The surface that this binder covers on its target, a DUF2513 domain-containing protein from Bacillota, is made of helices bearing both acidic and nonpolar side chains, together with neighboring loops and strands. The binder is a helical miniprotein of 94 residues that meets this surface with its first two helices. All structures and binding outcomes described here are computed, and none has been measured in an assay.

The target sequence is: MRLNPDCVRDTLLYLEEQLAINCKDNTFEFITLSQVTECMLIKYKNKYTEEDIWYTIYNLRQVHFIEGKFNDTGNHKMILCNIENITWNGHQFLETIRPNTIWEAVKNKAKQIGGISISGLSIISSSVIQGLASNPDFIQSIVDKMK

The starting binder sequence is: SPEIKARIAFLESRITSFENSLKDSLEFLDESDDDDKAYIIKSIRKDGYFQARFYTQFIEDLKNDDDTDDDDVEKLEALQARVDRSLAKLAKIQ

Predicted structure:
């Protein structure tokens, strides 16, 4: 199963939106895997498969970008998987890939390397940001695109 | 309309996935330690009630679409009956 990097970014954006809503009025509720799956399938008009979404959640858990209770042992199925929050590292990664121009650059570099993992995307995104932050022309281009 | 029929087919596939996932979750519950059962029941119900509400709303939206014909309505009502059977299973969990 190959990781879909756009599914990774879109899943984190969805979780960020929904987890913030669930924290209102001092209530903390988990988001079920079914909620993520069904809402993502509809929102993105079947751009992603169920397997893309499940594999994304599995990998985000493995690198500790999300936290929750995951009952995926015993029979190799992701059942009763409940997402409780995005971790500090997950938020840092999302912030680096949120701008579309940076995200396109990250994906292009990942293709050149010939493999995609969340750890690889995170390393690449940090490198892209660090190189761009050292370039004054990048700052000006950000200001210009806001017009 | 071909668009409505495609949406119904998609919805049917999601309801089938829900039925299968619920079956697997109930087996997991039966095999679980008694100390874990309360949490597992809560999780199954939260997940299942979300899906039942989601699919019921999806069915109602399609039934109210101007492009939905009588054959489509009949199929949607059959899909609702399947959702209702899953709801009945959720209500019986011990």
């Amino acid at each position: 199963m190959r990781l879909n990097p756009d599914c990774v970014r879109d899943t984190l954006l969805y979780l960020e939106e929904q987890l913030a809503i669930n924290c209102k009025d001092n209530t903390f509720e988990f988001i079920t895997l079914s909620q993520v799956t069904e809402c993502m399938l509809i929102k993105y008009k079947n751009k992603y498969t169920e397997e893309d979404i499940w594999y994304t959640i599995y990998n985000l858990r493995q690198v500790h970008f999300i936290e929750g209770k995951f009952n995926d042992t015993g029979n190799h199925k992701m059942i009763l998987c409940n997402i409780e929050n995005i971790t500090w590292n997950g938020h840092q990664f999302l912030e680096t890939i949120r701008p579309n121009t940076i995200w396109e650059a990250v994906k292009n570099k990942a293709k050149q390397i010939g493999g995609i993992s969340i750890s690889g995307l995170s390393i690449i995104s940090s490198s892209v940001i660090q190189g761009l932050a050292s370039n004054p022309d990048f700052i000006q281009s950000i200001v210009d695109k806001m017009k | 309309s071909p668009e409505i029929k495609a949406r119904i087919a998609f919805l049917e596939s999601r309801i089938t996935s829900f039925e299968n996932s619920l079956k697997d979750s109930l087996e997991f519950l039966d095999e679980s330690d008694d100390d874990d059962k309360a949490y597992i029941i809560k999780s199954i119900r939260k997940d299942g009630y979300f899906q039942a509400r989601f699919y019921t709303q999806f069915i109602e939206d399609l039934k109210n679409d101007d492009d939905t014909d009588d054959d489509d309505v009949e199929k949607l009502e059959a899909l609702q009956a399947r959702v209702d059977r899953s709801l009945a299973k959720l209500a019986k969990i011990q």

Each mutant is built on the best design so far and compared with it, and its substitutions are carried forward only if it comes out ahead.

The first mutant, Y55R, is predicted to stabilize the complex. In binder helix 2, the original tyrosine lies against target E38 and forms a hydrogen bond with it. Arginine stays against the same glutamate but forms a salt bridge, which suggests that this acidic part of the target benefits from a positively charged partner. Y55R is retained.

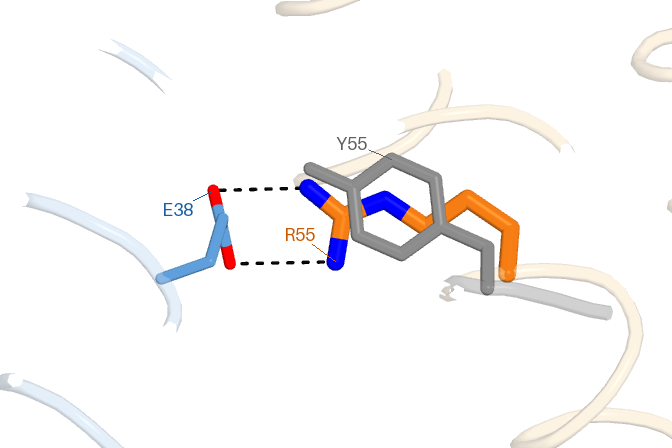
Y55R beside target E38, with the old side chain in gray, the new one in orange and the target residue in blue. Only one of the repeated predictions is pictured each time, with dashes for its possible hydrogen bonds; some don't hold up in repeat predictions, and the text doesn't count them.

P2A+F28Y+Q51R+R55F comes out ahead in the prediction. Binder R51 keeps the glutamine's hydrogen bond to target S34 and takes over the salt bridge to target E38, while F55, one helical turn away, simply rests against that glutamate. In helix 1, Y28 adds a hydrogen bond to target N71; position 2 has no persistent contact before or after. The charge pair is thus relocated, although no single substitution can be credited with the gain. All four go forward.

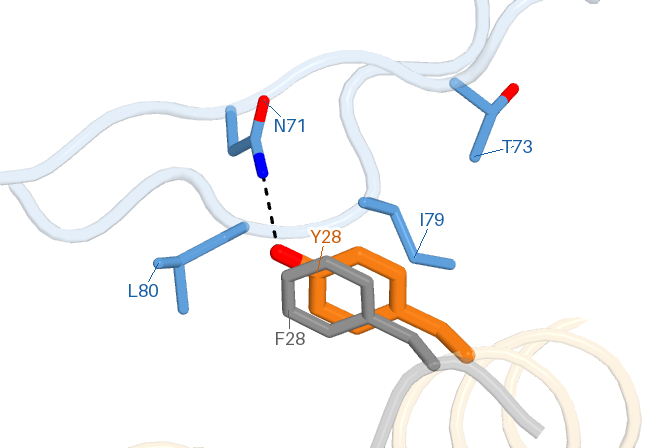
F28Y with target N71, T73, I79 and L80.

The calculation strongly disfavors F10I+R51I+F55Y. Isoleucine at binder position 10, in helix 1, loses the ring's contacts with target I42 and N46. I51 still touches target S34 and E38, but its hydrocarbon side chain can form neither the hydrogen bond nor the salt bridge. The hydrogen bond that Y55 restores to target E38 apparently cannot make up for these losses.

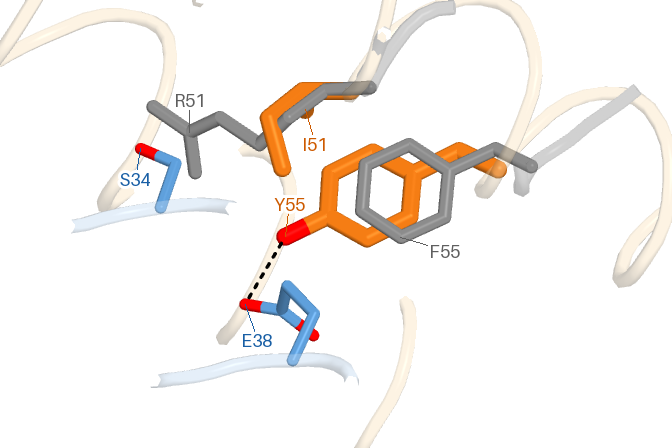
R51I and F55Y with target S34 and E38.

S25A leaves predicted affinity essentially unchanged. Serine and alanine at this helix 1 position both only graze target I79, so the hydroxyl seems to contribute little. The best design so far keeps S25.

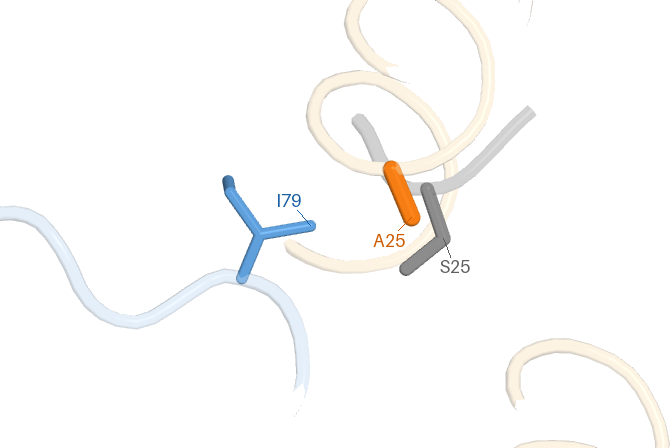
S25A beside target I79.

F54L is expected to enhance affinity. Both side chains project from helix 2 onto target E38 and I42, and elsewhere binder S17 loses a hydrogen bond to target E50, so the contacts do not explain the gain. A smaller, branched side chain may simply fit the target helix better than a flat ring. L54 joins the design.

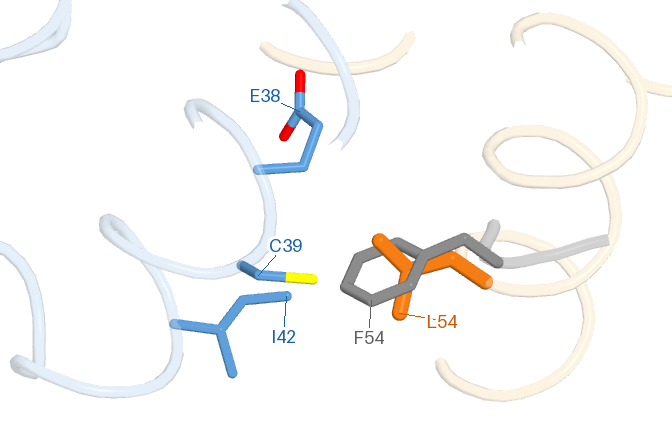
F54L with target E38, C39 and I42.

At the same position, L54K brings a predicted loss. Leucine sits against target E38 and I42, whereas lysine only brushes target C39 and I42 and forms no salt bridge with the glutamate. The likely cost is lost nonpolar packing. An acidic neighbor does not by itself make a position suitable for a positive charge.

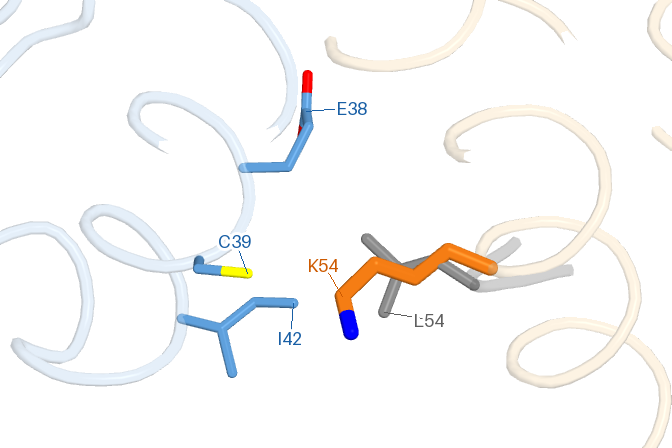
L54K with target E38, C39 and I42.

A91E is neutral in the calculation and is not kept. The position lies in binder helix 3, where neither residue makes lasting contact with the target, so the added charge has no evident partner across the interface.

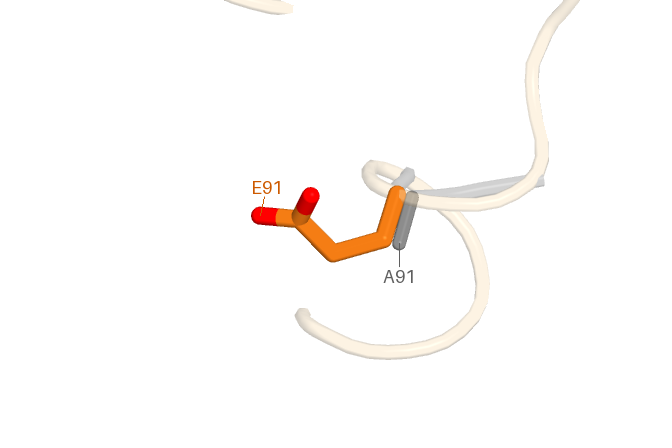
A91E, with no target residue near enough to be drawn.

With S21D, the complex is predicted to be about as stable as before. The serine, in helix 1, has no regular target partner, and aspartate only just reaches target S34. Such a marginal contact presumably offers little, and S21 stays.

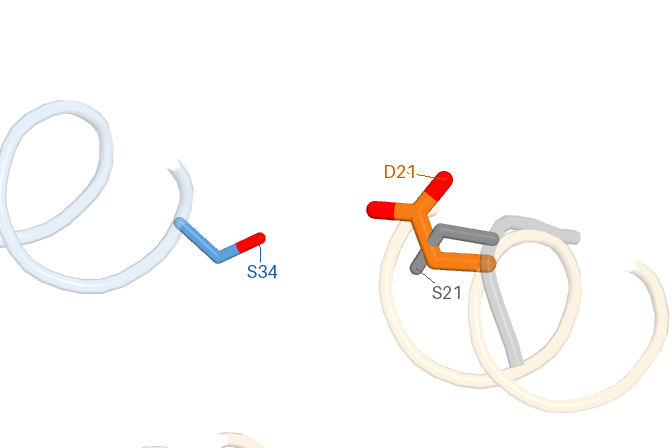
S21D beside target S34.

F55V comes out level in the prediction. Valine gives up the ring's contact with target E38, while small adjustments appear elsewhere, including a hydrogen bond from binder D47 to the backbone of target S34. Either these compensate, or the ring matters little once R51 is present. The design keeps F55.

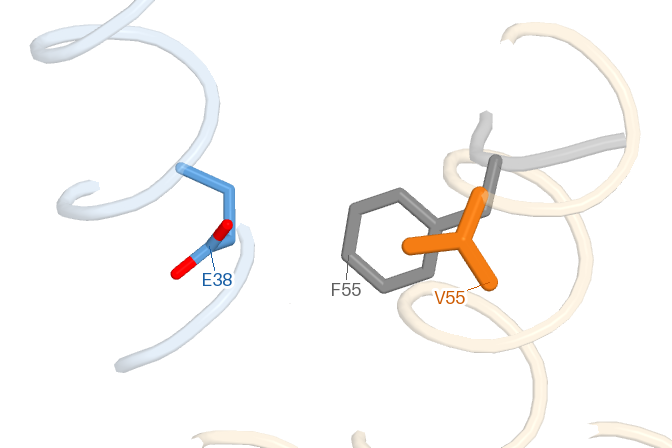
F55V beside target E38.

K42D+F50M+R51Y+F55A, all in helix 2, is predicted to destabilize the complex greatly. Reversing the charge at binder position 42 removes a salt bridge to target E29. M50 still meets target Q35 but exchanges target C39 for target F28. Y51 hardly reaches target S34, and neither it nor A55 holds on to target E38. Since shrinking F55 alone is tolerated, the other substitutions are the likelier causes, perhaps because they strip positive charge from beside the target's glutamates.

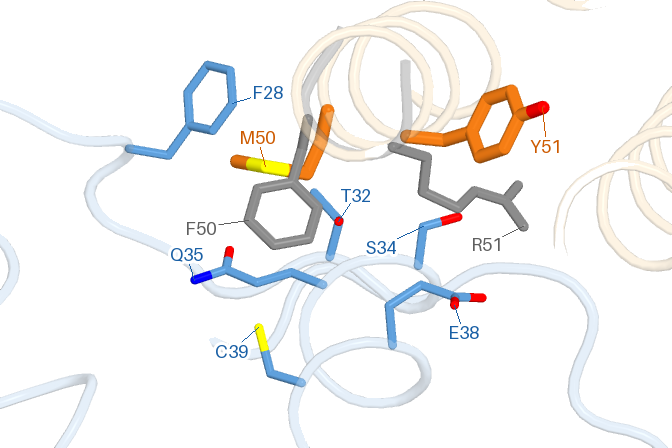
F50M and R51Y with target F28, T32, S34, Q35, E38 and C39.

F10Y+L54F+F55Y falls behind in the prediction. The ring at binder position 10 shifts from target N46 to target I42, and F54 touches the same residues as leucine. Y55 gains a hydrogen bond to target E38, but binder R51 no longer lies against that glutamate. Undoing the favorable F54L plausibly accounts for some of the loss, though the effects cannot be separated here.

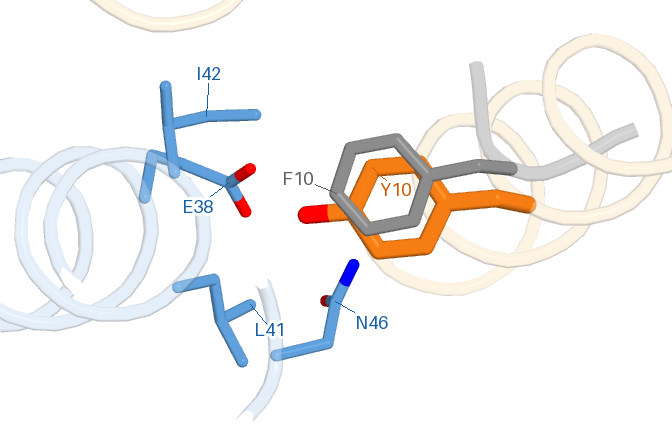
F10Y with target E38, L41, I42 and N46.

For D47S+F50P+L54Y, the predicted loss is large. Binder D47 forms hydrogen bonds with target T32 and S34, and the shorter serine keeps only the bond to T32. Proline gives up nearly all the contact that F50 makes with target Q35 and C39, and because it lacks a backbone amide hydrogen it may also distort helix 2. Y54 retains target I42 but loses target E38. Contacts therefore thin out along successive turns of the helix.

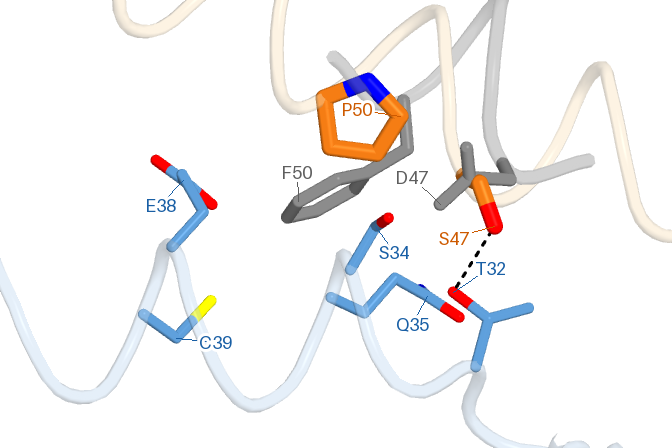
D47S and F50P with target T32, S34, Q35, E38 and C39.

D24W is neither favored nor disfavored by the calculation. In helix 1, the aspartate's salt bridge to target K77 gives way to packing between tryptophan and target H76. The two ways of engaging this loop appear to be of similar value, and D24 remains.

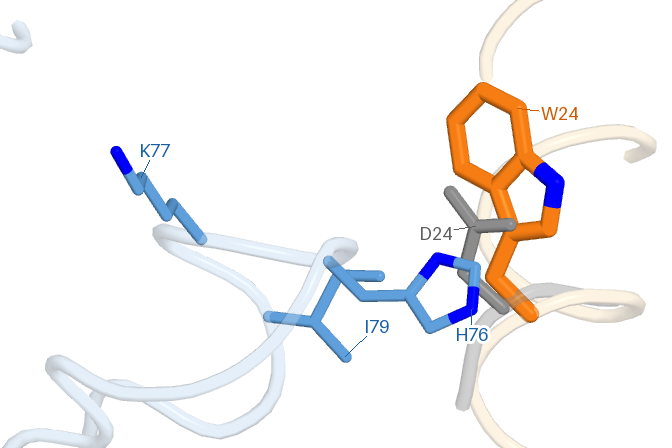
D24W with target H76, K77 and I79.

S21D+S25A+F58Y yields a predicted gain. Helix 1 now engages the target loop more closely: binder D21, A25 and the unchanged L22 meet target M78, A25 also rests on target I79, and binder D24 forms a hydrogen bond with target H76. In helix 2, Y58 lies against target I42 as phenylalanine does. S21D and S25A are each neutral when tested singly, so the gain may arise from their combination, from F58Y, or from all three. This mutant becomes the best design so far.

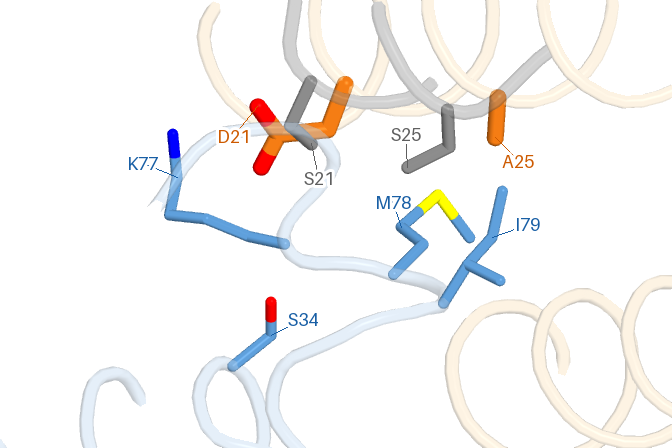
S25A and S21D with target S34, K77, M78 and I79.

F10L+R14Y+A25V+R51N is expected to reduce affinity sharply. The calculation cannot place this mutant reliably on the target, so only the old contacts can be read. Binder R14, in helix 1, forms salt bridges with target E38 and E50, and R51 also pairs with target E38. Removing both arginines is a plausible cause, although F10L and A25V also alter side chains that fit against the target.

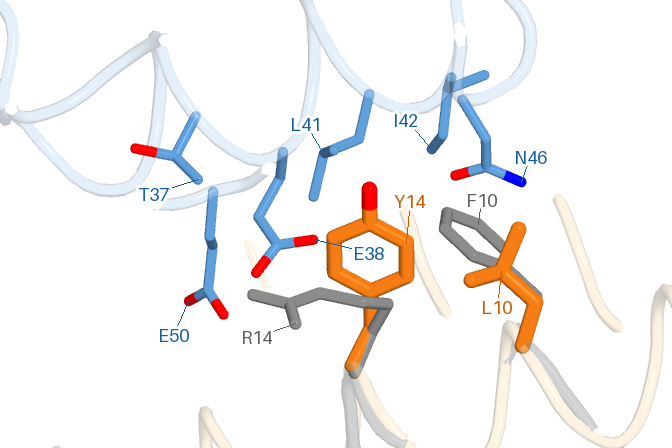
R14Y and F10L, laid onto the earlier design's pose, with target T37, E38, L41, I42, N46 and E50.

The single substitution Y39E is disfavored by the calculation. The tyrosine, in helix 2, lies along target K69 and forms a hydrogen bond with target N82. Glutamate makes a salt bridge with the lysine but loses that hydrogen bond. A charge pair must compete with water, and this one apparently does not repay the loss of the ring and its hydroxyl.

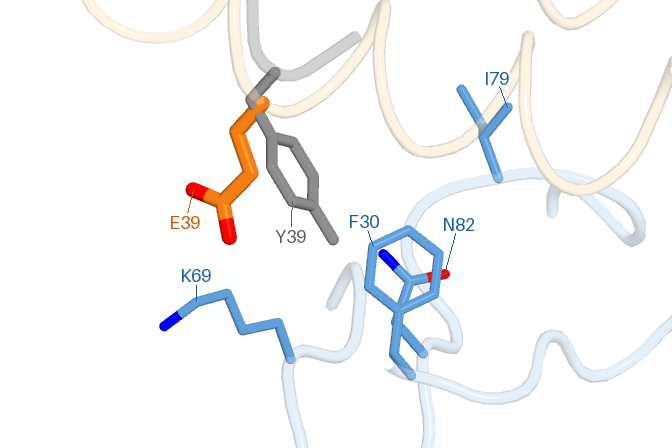
Y39E with target F30, K69, I79 and N82.

F10M+D24E+D47Y+R51K comes out far behind in the prediction. M10 loses the phenylalanine's hold on target L41, I42 and N46, and nearby binder R14 loses packing too. E24 moves its hydrogen bond from target H76 to N75. K51 preserves the salt bridge to target E38, but neither it nor the bulky Y47 keeps a hydrogen bond to target S34. Conserving the charge at position 51 is evidently not enough amid these other changes.

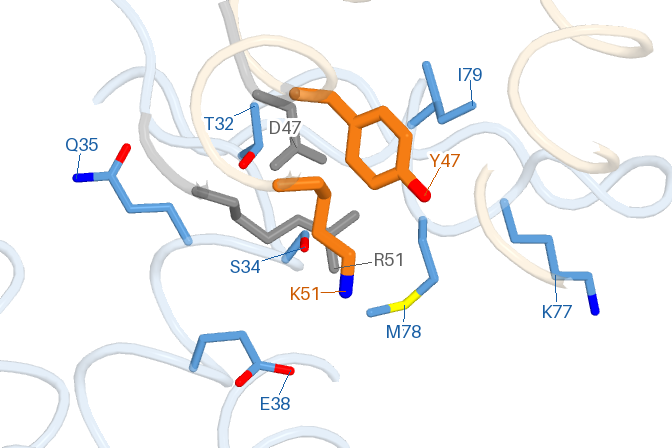
D47Y and R51K with target T32, S34, Q35, E38, K77, M78 and I79.

I44F makes no appreciable difference to predicted stability. Either side chain reaches from helix 2 to target I79. With the larger ring, binder D24 gains a salt bridge to target K77 and Y39 meets target L80, while D21 and L22 lose touch with target M78. These shifts may cancel, and I44 is retained.

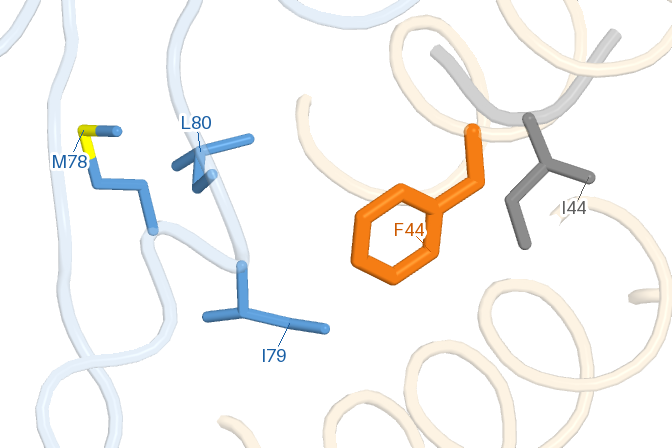
I44F with target M78, I79 and L80.

The best design overall carries P2A+S21D+S25A+F28Y+Q51R+F54L+Y55F+F58Y relative to the start. It comes out far ahead of the starting binder in the prediction, and its interface is modelled with confidence.

Its sequence is: SAEIKARIAFLESRITSFENDLKDALEYLDESDDDDKAYIIKSIRKDGYFRARLFTQYIEDLKNDDDTDDDDVEKLEALQARVDRSLAKLAKIQ

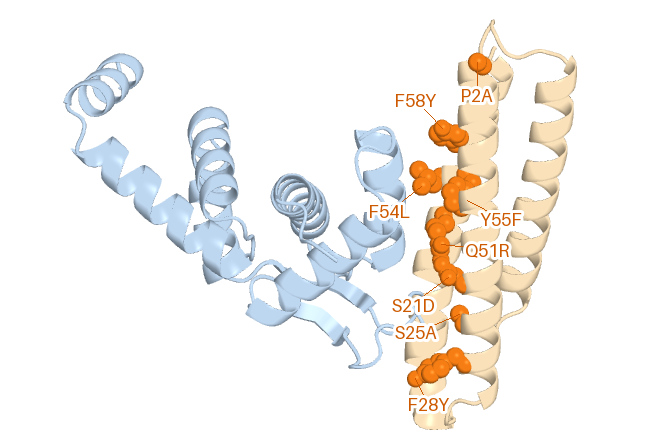
The whole final complex, with the target in pale blue, the binder in pale orange and the side chains that differ from the start as orange spheres.

Against this target, the predictions favor positive charge directed at the glutamates, with nonpolar packing alongside. Arginines at binder positions 14 and 51 pair with target E38, and R14 also reaches target E50. Around target I42, the preferred binder residues are phenylalanine at 10 and leucine at 54, with an aromatic ring at 58. Binder D47 supplies a hydrogen bond to target S34, and F50 covers target Q35 and C39. Farther along, binder D21, L22, A25 and Y28 fit against the target loop containing M78 and I79, while Y39 offers a ring to target K69 and a hydrogen bond to target N82. Among these positions, only 39 and 54 show a preference in single substitutions; the rest are inferred from contacts and combined mutants.

Binder positions 24, 44 and 91 tolerate the single changes tried, as does 55 once R51 is in place. The calculation disfavors a charged residue in place of Y39 or L54, and it most strongly disfavors combinations that replace the interfacial arginines, remove the rings of F10 or F50, or disrupt the hydrogen bonds to target S34.